The target is L-dopachrome isomerase from Panagrolaimus.

Target sequence: MPVLCITTNITKTAFSKEETVLALSKIAAKLSGKPESYVNVIINTDAIMSFGGTTEPTAAVEFSSIGGFTNNSVVAKELTDAISKHLKVSADRFYIKLTDLSAKEISYRGNTFG

Starting antibody Fv, numbered sequentially along each chain: VH: QVQLKESGPGLVAPSQSLSITCTVSGFSLTYYVVNWVRQPPGKGLEWLGMIWYDGDTYYNSALKSRLSISKDNSKSQVFLKMNSLHTDDTARYYCARPRDIRGYYWGQGTTLTVSS VL: DIQMTQSPASLSASVGETVTITCRASGNIDGFLAWYQQKQGKSPQLLVYYASNLADGVPSRFSGSGSGTQYSLKINSLQPEDFGSYYCQHWSASSWTFGGGTKLEIK

In silico complex, binder last:
Amino acid sequence: MPVLCITTNITKTAFSKEETVLALSKIAAKLSGKPESYVNVIINTDAIMSFGGTTEPTAAVEFSSIGGFTNNSVVAKELTDAISKHLKVSADRFYIKLTDLSAKEISYRGNTFG
Amino acid sequence: QVQLKESGPGLVAPSQSLSITCTVSGFSLTYYVVNWVRQPPGKGLEWLGMIWYDGDTYYNSALKSRLSISKDNSKSQVFLKMNSLHTDDTARYYCARPRDIRGYYWGQGTTLTVSS
Amino acid sequence: DIQMTQSPASLSASVGETVTITCRASGNIDGFLAWYQQKQGKSPQLLVYYASNLADGVPSRFSGSGSGTQYSLKINSLQPEDFGSYYCQHWSASSWTFGGGTKLEIK
């Protein structure tokens, strides 16, 4: 159950909202190896943020999936490229947190997966 | 309400080409992947391919040389085209869209008979 | 592509019996497998999603299990309405794969 959550100080008018969230949904499915129907993508814009001591364009990225990812280095590279492309944030101005979820730590309709 | 409805020619001669249309309502093709599946009489389900909301297509490798899936978002239609038909292509053809992790919305299917 | 091998191809059993249908995947599918029931002339209906979760309205006599490459659907206390065909399915971002199906006939 992949979850991609992005918070950015980029304004919501800086990119095509629906096109961006769906492009990231497809990429999250590919990178997690899971069906897109299991994917949740969230983009929070207009946040008050800093990175490296400045308020220039930045993001905070969290990507989690049950059982983690097959190759975190590939995930990190491809997700960085996608976020930089779609949100127009330089690759050197954000971290990506990759999380291996336990099936007990995520739920759907009142039940955990584990 | 979400609906998918397949329509096609019903009867086609061998070696000809097939076009089947999936007409959708209750949702936009700009948001959802659509799959094509067929079922020969008395046999199992066979996945044919899919078209993503961005237009990317993926096909069953055994049939890829003969298949083409396309769509017209403004008409709410997805098209399945198949060339060089054989009698083995006689089947009921379905389109399906994801619902959530609990499965898919399926069309009722349309029957294609390939016969001389 | 992942291949799904479903067995048996057909099965005959009496009301009240317990039956088991199996699917083997050609590689690890991490529980991304569903079970469907199909009545003649109808589209497939979901029974189980993510290997072991019962779909809404499905009787508790149905259960799914398995991990890795081996998966099973079990039907306890068969009822007359359980006859029909059963399919397993795996899917990913770029493909769907069905098992060959099991035709269940009630004696």
């Amino acid at each position: 159950m992949p979850v991609l959550c992005i918070t950015t100080n980029i304004t919501k008018t800086a990119f095509s909202k629906e096109e961006t969230v769906l492009a990231l949904s497809k990429i999250a499915a590919k990178l997690s190896g899971k069906p897109e129907s299991y994917v949740n993508v969230i983009i929070n814009t207009d946040a008050i943020m800093s990175f490296g001591g400045t308020t220039e364009p930045t993001a905070a990225v969290e990507f989690s999936s049950i059982g983690g990812f097959t190759n975190n280095s590939v995930v990190a590279k491809e997700l960085t490229d996608a976020i930089s492309k779609h949100l127009k944030v330089s690759a050197d101005r954000f971290y990506i947190k990759l999380t291996d979820l336990s099936a007990k730590e995520i739920s759907y309709r009142g039940n955990t997966f584990g | 309400q979400v609906q998918l409805k397949e329509s096609g020619p019903g009867l086609v001669a061998p070696s000809q080409s097939l076009s089947i249309t999936c007409t959708v309502s209750g949702f936009s093709l700009t948001y959802y992947v659509v799959n094509w599946v067929r079922q020969p009489p008395g046999k199992g389900l066979e996945w044919l391919g899919m078209i993503w909301y961005d237009g990317d297509t993926y096909y069953n490798s055994a049939l890829k040389s003969r298949l083409s899936i396309s769509k017209d978002n403004s008409k709410s239609q997805v098209f399945l085209k198949m060339n060089s038909l054989h009698t083995d292509d006689t089947a009921r053809y379905y389109c399906a869209r994801p619902r959530d992790i609990r499965g898919y919305y399926w069309g009722q299917g349309t029957t294609l008979t390939v016969s001389s | 592509d992942i291949q799904m091998t479903q067995s048996p191809a057909s099965l005959s059993a009496s009301v009240g019996e317990t039956v088991t249908i199996t699917c083997r995947a050609s590689g690890n599918i991490d529980g991304f497998l569903a079970w469907y029931q199909q009545k003649q002339g109808k589209s497939p209906q979901l029974l189980v999603y993510y290997a072991s979760n019962l779909a809404d309205g499905v009787p508790s006599r149905f259960s799914g299990s398995g991990s890795g490459t081996q998966y099973s659907l079990k039907i306890n206390s068969l009822q007359p309405e359980d006859f029909g065909s059963y399919y397993c399915q795996h899917w990913s971002a770029s493909s769907w794969t069905f098992g060959g199906g099991t035709k269940l006939e009630i004696k």

All structures and binding outcomes described here are computed predictions, and none comes from an experiment.

The first round introduces VH Ile101Glu, and the design ranks lower than the start. In CDR-H3, the isoleucine lies against target Tyr38, Tyr108 and Phe113. Glutamate keeps only Tyr108, to which it also hydrogen-bonds. Although VL Tyr50 picks up target Tyr38, a charged group appears to be a poor substitute for hydrocarbon among these rings.

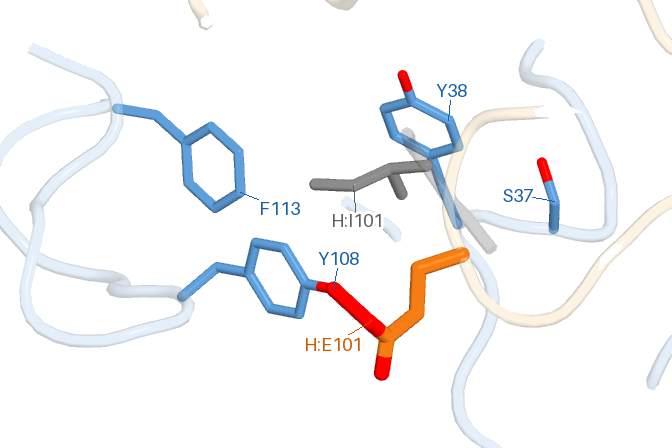
VH Ile101Glu with target Tyr38, Tyr108 and Phe113, showing the old side chain in gray, the new in orange and the target's residues in blue. In every panel, a dashed line is a polar contact in that particular model; a bond that most other predictions lack is treated as absent in the text.

Round two pairs VH Tyr31Phe with VL Tyr50Glu and is predicted to bind far more weakly. Originally, VH Tyr31 contacts target Glu18 and Leu22, and VL Tyr50 covers target Met1 and Phe113. The variant cannot be placed reliably on the target. A carboxylate beside nonpolar groups is the more drastic change, but neither mutation is tested alone.

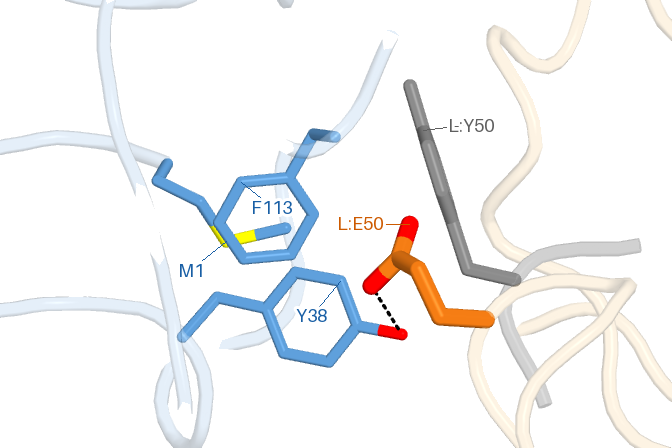
VL Tyr50Glu with target Met1, Tyr38 and Phe113.

With VH Pro98Arg and VH Arg102Glu, round three ranks about level with the start. VH Arg98 makes fuller contact with target Ser37, while VH Glu102 retains a hydrogen bond to target Tyr108 and replaces a like-charge encounter with target Arg109 by a salt bridge. Lost packing, at position 102 and between VH Ile101 and target Phe113, may offset these gains. Neither mutation is kept.

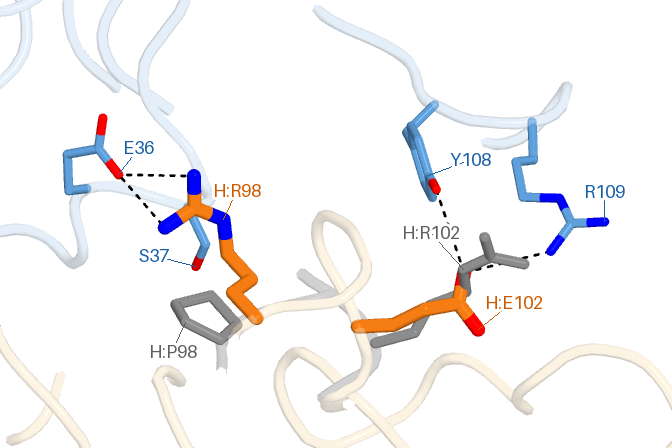
VH Pro98Arg and Arg102Glu with target Glu36, Ser37, Tyr108 and Arg109.

Round four combines VH Asp54Leu and VH Ile101Val, and ranks far lower. The first mutation removes a CDR-H2 salt bridge to target Lys26, and the second shortens the side chain facing the target's aromatic cluster. Either could be costly, and no dependable model of the complex emerges to distinguish them.

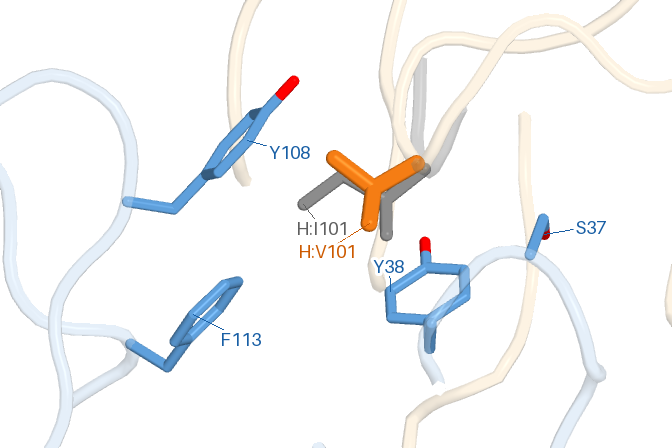
VH Ile101Val with target Tyr38, Tyr108 and Phe113.

In round five, VH Trp52Lys is predicted to bind much worse. The CDR-H2 tryptophan rests against target Lys26 and Glu36, whereas the lysine's contacts cannot be assigned with confidence. The substitution probably sacrifices a broad packing surface while bringing positive charge close to target Lys26.

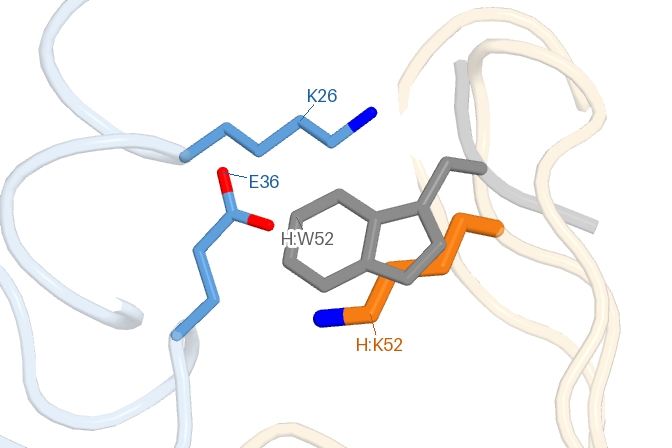
VH Trp52Lys with target Lys26 and Glu36.

VH Thr30Asp, in round six, leaves predicted binding essentially unchanged and is not retained. Both side chains only graze target Leu22, suggesting that this CDR-H1 position is too peripheral for the added charge to matter.

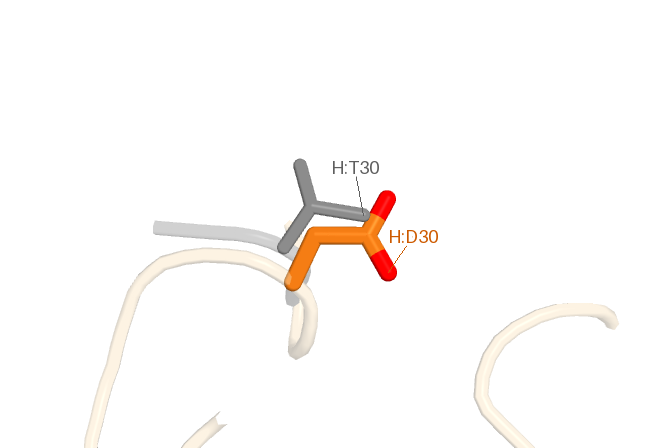
VH Thr30Asp, with no target residue near enough to be drawn.

Round seven tries VL Phe32Tyr, which ranks about the same as the start. The CDR-L1 ring stays against target Lys34, Pro35 and Tyr38, and now also contacts target Met1 and hydrogen-bonds to its backbone. Meanwhile, VH Tyr31 loses target Glu18. The hydroxyl seems to be accommodated without net benefit, and phenylalanine stays.

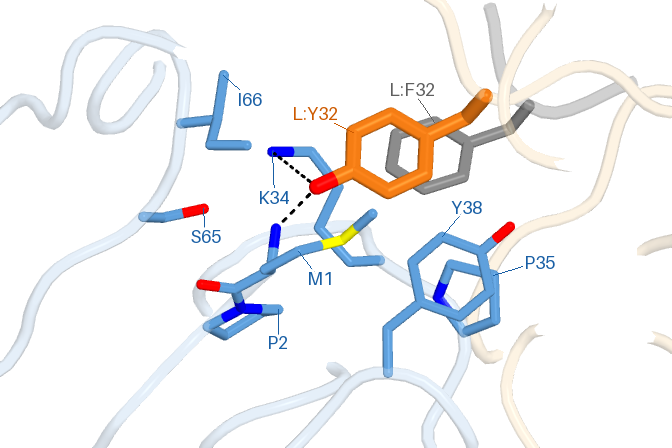
VL Phe32Tyr with target Met1, Lys34, Pro35 and Tyr38.

In round eight, VH Tyr53Ile and VH Ile101Leu together are predicted to bind far more weakly. The tyrosine lies against target Leu22 and Glu36, hydrogen-bonding to Glu36 and to the backbone of Leu22 and Lys26. Isoleucine lacks its ring and hydroxyl, and leucine alters the branching at position 101. With no trustworthy structure for the variant, their shares of the loss remain unresolved.

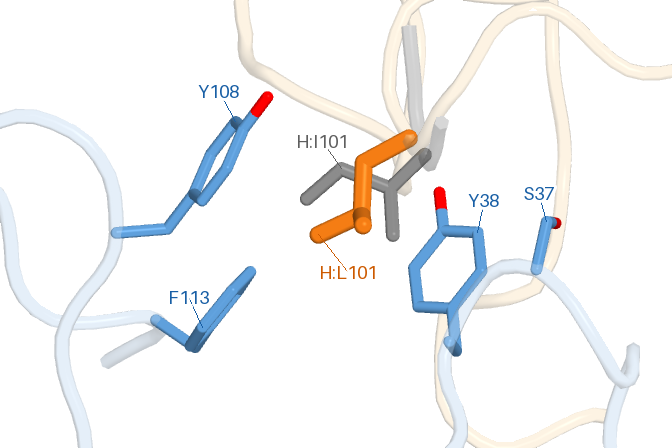
VH Ile101Leu with target Tyr38, Tyr108 and Phe113.

Round nine makes the mutation VL Trp91Glu, which ranks higher and becomes the running best. In CDR-L3, tryptophan touches target Pro35 and Tyr38, while glutamate keeps only Pro35 and gains no salt bridge. The contacts do not explain the improvement.

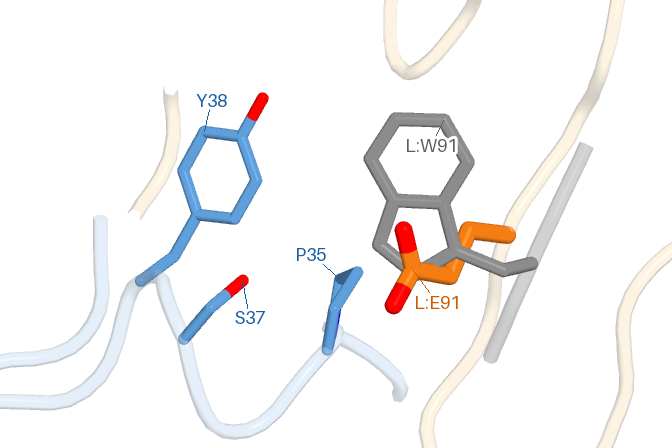
VL Trp91Glu with target Pro35, Ser37 and Tyr38.

VH Asp54Thr and VH Asp56Gln follow in round ten, and the design ranks far below the running best. Both aspartates form salt bridges with target Lys26, which their neutral replacements cannot do. The variant's placement is uncertain, but the result suggests, in keeping with round four, that this lysine needs negative charge opposite it and that polarity alone is insufficient.

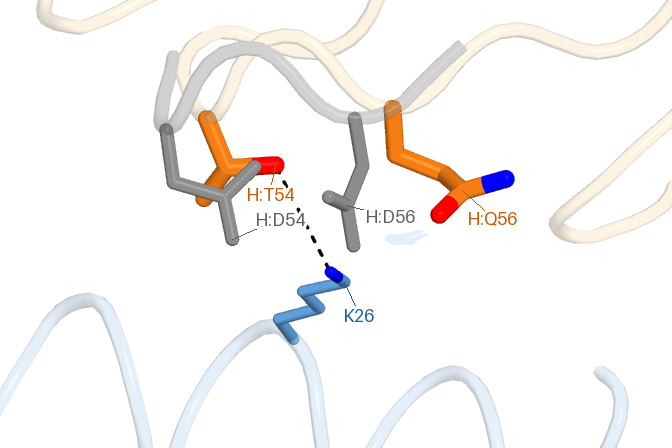
VH Asp54Thr and Asp56Gln with target Lys26.

Round eleven introduces VL Asn53Phe and VL Ser94Thr and is predicted to bind more tightly, so both are carried forward. In CDR-L2, phenylalanine settles against target Phe113, which asparagine scarcely reaches. In CDR-L3, threonine brushes target Lys30, where serine has no persistent contact. Aromatic packing is a plausible source of the gain, although the two effects are not separated.

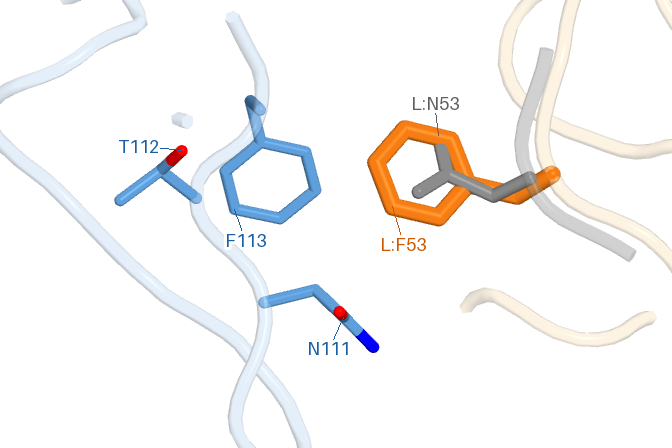
VL Asn53Phe with target Asn111, Thr112 and Phe113.

In round twelve, VH Asp100Pro ranks alongside the running best and is not adopted. In this background, either residue makes only glancing contact with target Ser37 and Tyr108. The neighbouring VH Ile101 trades packing against target Ser37 for a backbone hydrogen bond, apparently an even exchange.

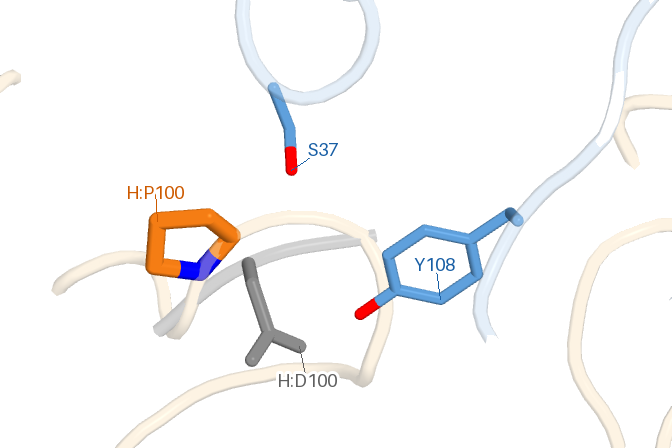
VH Asp100Pro with target Ser37 and Tyr108.

Round thirteen tests VL Phe53Arg, with little change in predicted binding. Arginine preserves contact with target Phe113, adds Asn111, and hydrogen-bonds to the target backbone at Tyr108, Asn111 and Thr112. The cost of ordering and desolvating a flexible, charged side chain may cancel these additions. The running best keeps phenylalanine.

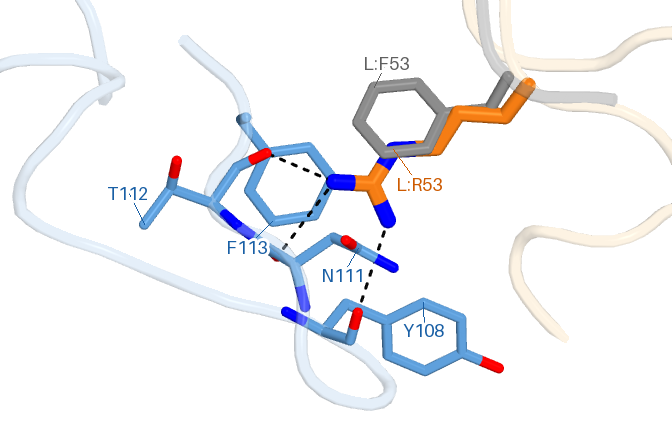
VL Phe53Arg with target Tyr108, Asn111, Thr112 and Phe113.

The pairing of VH Tyr53Phe and VH Ile101Phe in round fourteen is predicted to bind worse. The ring at position 53 still meets target Leu22 and Lys26, but loses its hydrogen bonds and its contact with target Glu36. VH Phe101 retains target Ser37, Tyr38 and Tyr108 but gives up Phe113. Both the missing hydroxyl and the altered fit in CDR-H3 may contribute.

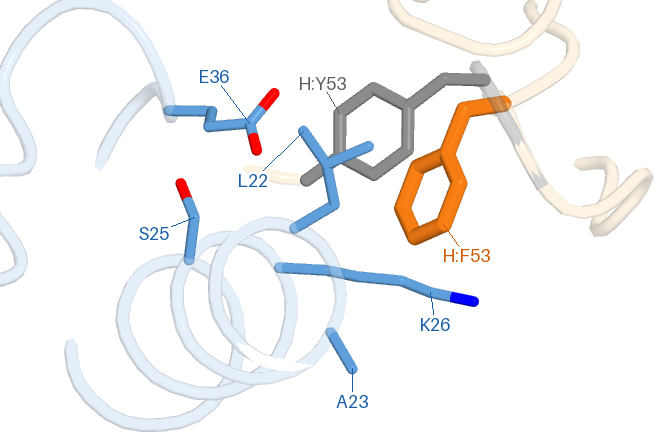
VH Tyr53Phe with target Leu22, Lys26 and Glu36.

Round fifteen combines VL Phe53Arg with the reversion VL Glu91Trp and ranks lower. Arginine contacts target Phe113 and bonds to the backbone there and at Thr112. Tryptophan regains target Tyr38, while VH Ile101 loses target Ser37. Because the arginine alone makes little difference, the reversion is the likely cause, in agreement with round nine.

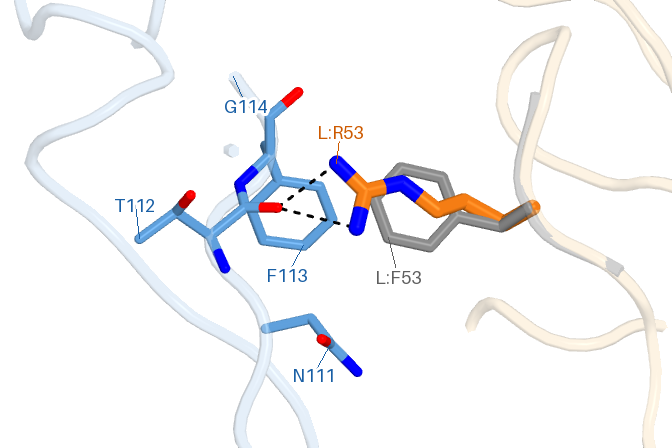
VL Phe53Arg with target Asn111, Thr112, Phe113 and Gly114.

In round sixteen, VH Val33Arg is predicted to bind better and joins the running best. The short CDR-H1 valine hardly reaches target Glu36. Arginine forms a salt bridge with it and a hydrogen bond to target Ser37, so length and positive charge appear to engage a previously underused polar site.

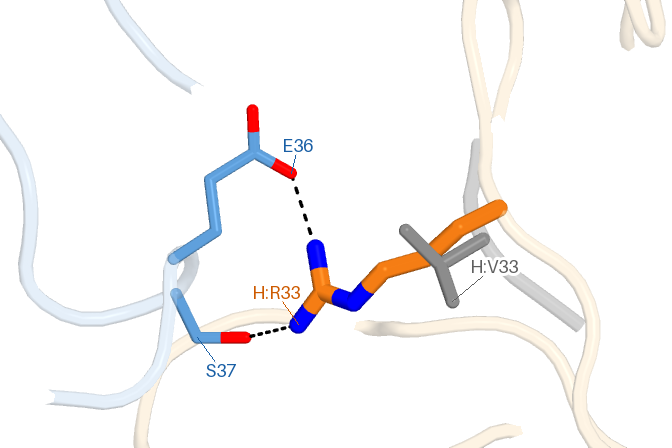
VH Val33Arg with target Glu36 and Ser37.

Round seventeen brings VH Tyr31His and VH Tyr58Asp, which together rank higher and are both retained. Histidine keeps target Leu22 but releases Glu18. Aspartate replaces the tyrosine's packing against target Lys26 and hydrogen bond to Lys30 with a salt bridge to Lys30. Elsewhere, VH Trp52, VH Tyr53 and VL Ala93 gain contact with target Lys30, Lys26 and Gly33, respectively, while VH Asp56 loses packing against Lys26 but keeps its salt bridge. Better charge matching may underlie the gain, though neither mutation is isolated.

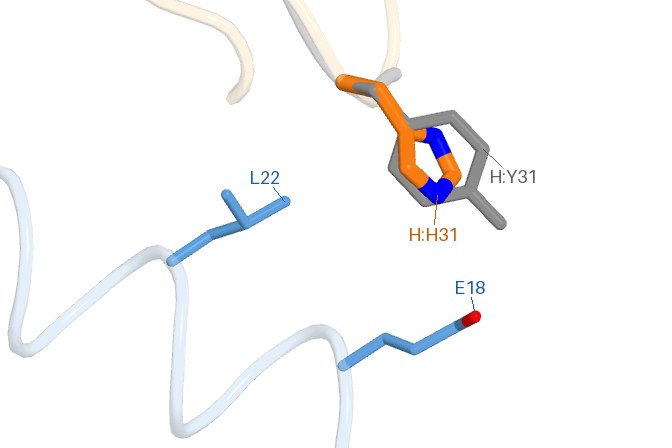
VH Tyr31His with target Glu18 and Leu22.

With VH Asp56Trp and VL Glu91Ile, round eighteen is predicted to bind more weakly. Tryptophan forfeits the salt bridge to target Lys26 and only skims Lys26 and Lys30, while isoleucine touches target Pro35 as glutamate does. Packing also lapses between VH Arg102 and target Arg109, and between VL Ala93 and target Ala29 and Lys30. The lost salt bridge is a reasonable explanation, but the VL mutation may also matter.

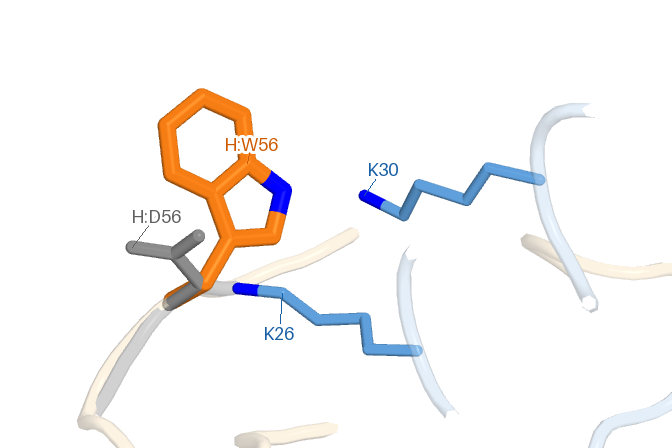
VH Asp56Trp with target Lys26 and Lys30.

The best design overall is that of round seventeen, which ranks far higher than the start. It carries VH Tyr31His, Val33Arg and Tyr58Asp, together with VL Asn53Phe, Trp91Glu and Ser94Thr.

Final sequence: VH: QVQLKESGPGLVAPSQSLSITCTVSGFSLTHYRVNWVRQPPGKGLEWLGMIWYDGDTDYNSALKSRLSISKDNSKSQVFLKMNSLHTDDTARYYCARPRDIRGYYWGQGTTLTVSS VL: DIQMTQSPASLSASVGETVTITCRASGNIDGFLAWYQQKQGKSPQLLVYYASFLADGVPSRFSGSGSGTQYSLKINSLQPEDFGSYYCQHESATSWTFGGGTKLEIK

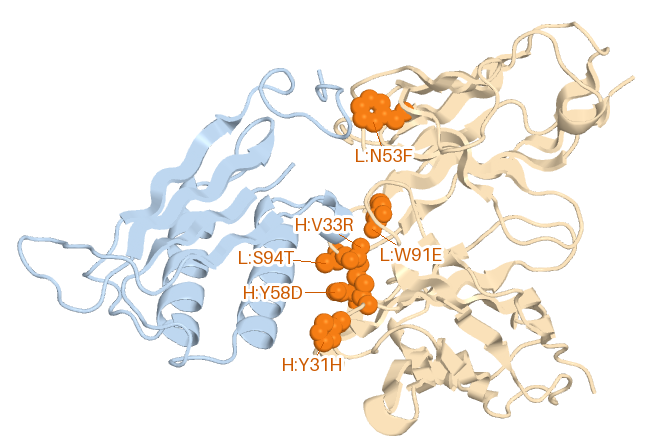
The final complex, with the target in pale blue, the binder in pale orange and side chains that differ from the start as orange spheres.

Against this target, the predictions favor a binder that matches charge in one region and supplies nonpolar packing in another. Target Lys26 and Lys30 are best met by aspartates at VH 54, 56 and 58, and target Glu36 by arginine at VH 33, alongside the broad ring of VH Trp52 and the hydrogen-bonding VH Tyr53. Around target Tyr38, Tyr108 and Phe113, the preferred arrangement has isoleucine at VH 101, aromatic rings at VL 32 and 50, and a side chain at VL 53 that reaches Phe113, whether phenylalanine or arginine. Glutamate is favored over tryptophan at VL 91.

The predictions argue against removing the acids facing target Lys26, replacing VH Trp52 with lysine, or placing a carboxylate at VH 101. Every variant altering VH Tyr53 or Ile101 ranks lower, although most carry two mutations, so even conservative changes there call for caution. Extra polar contacts from VH 102, VL 32 or VL 53 bring no clear predicted gain.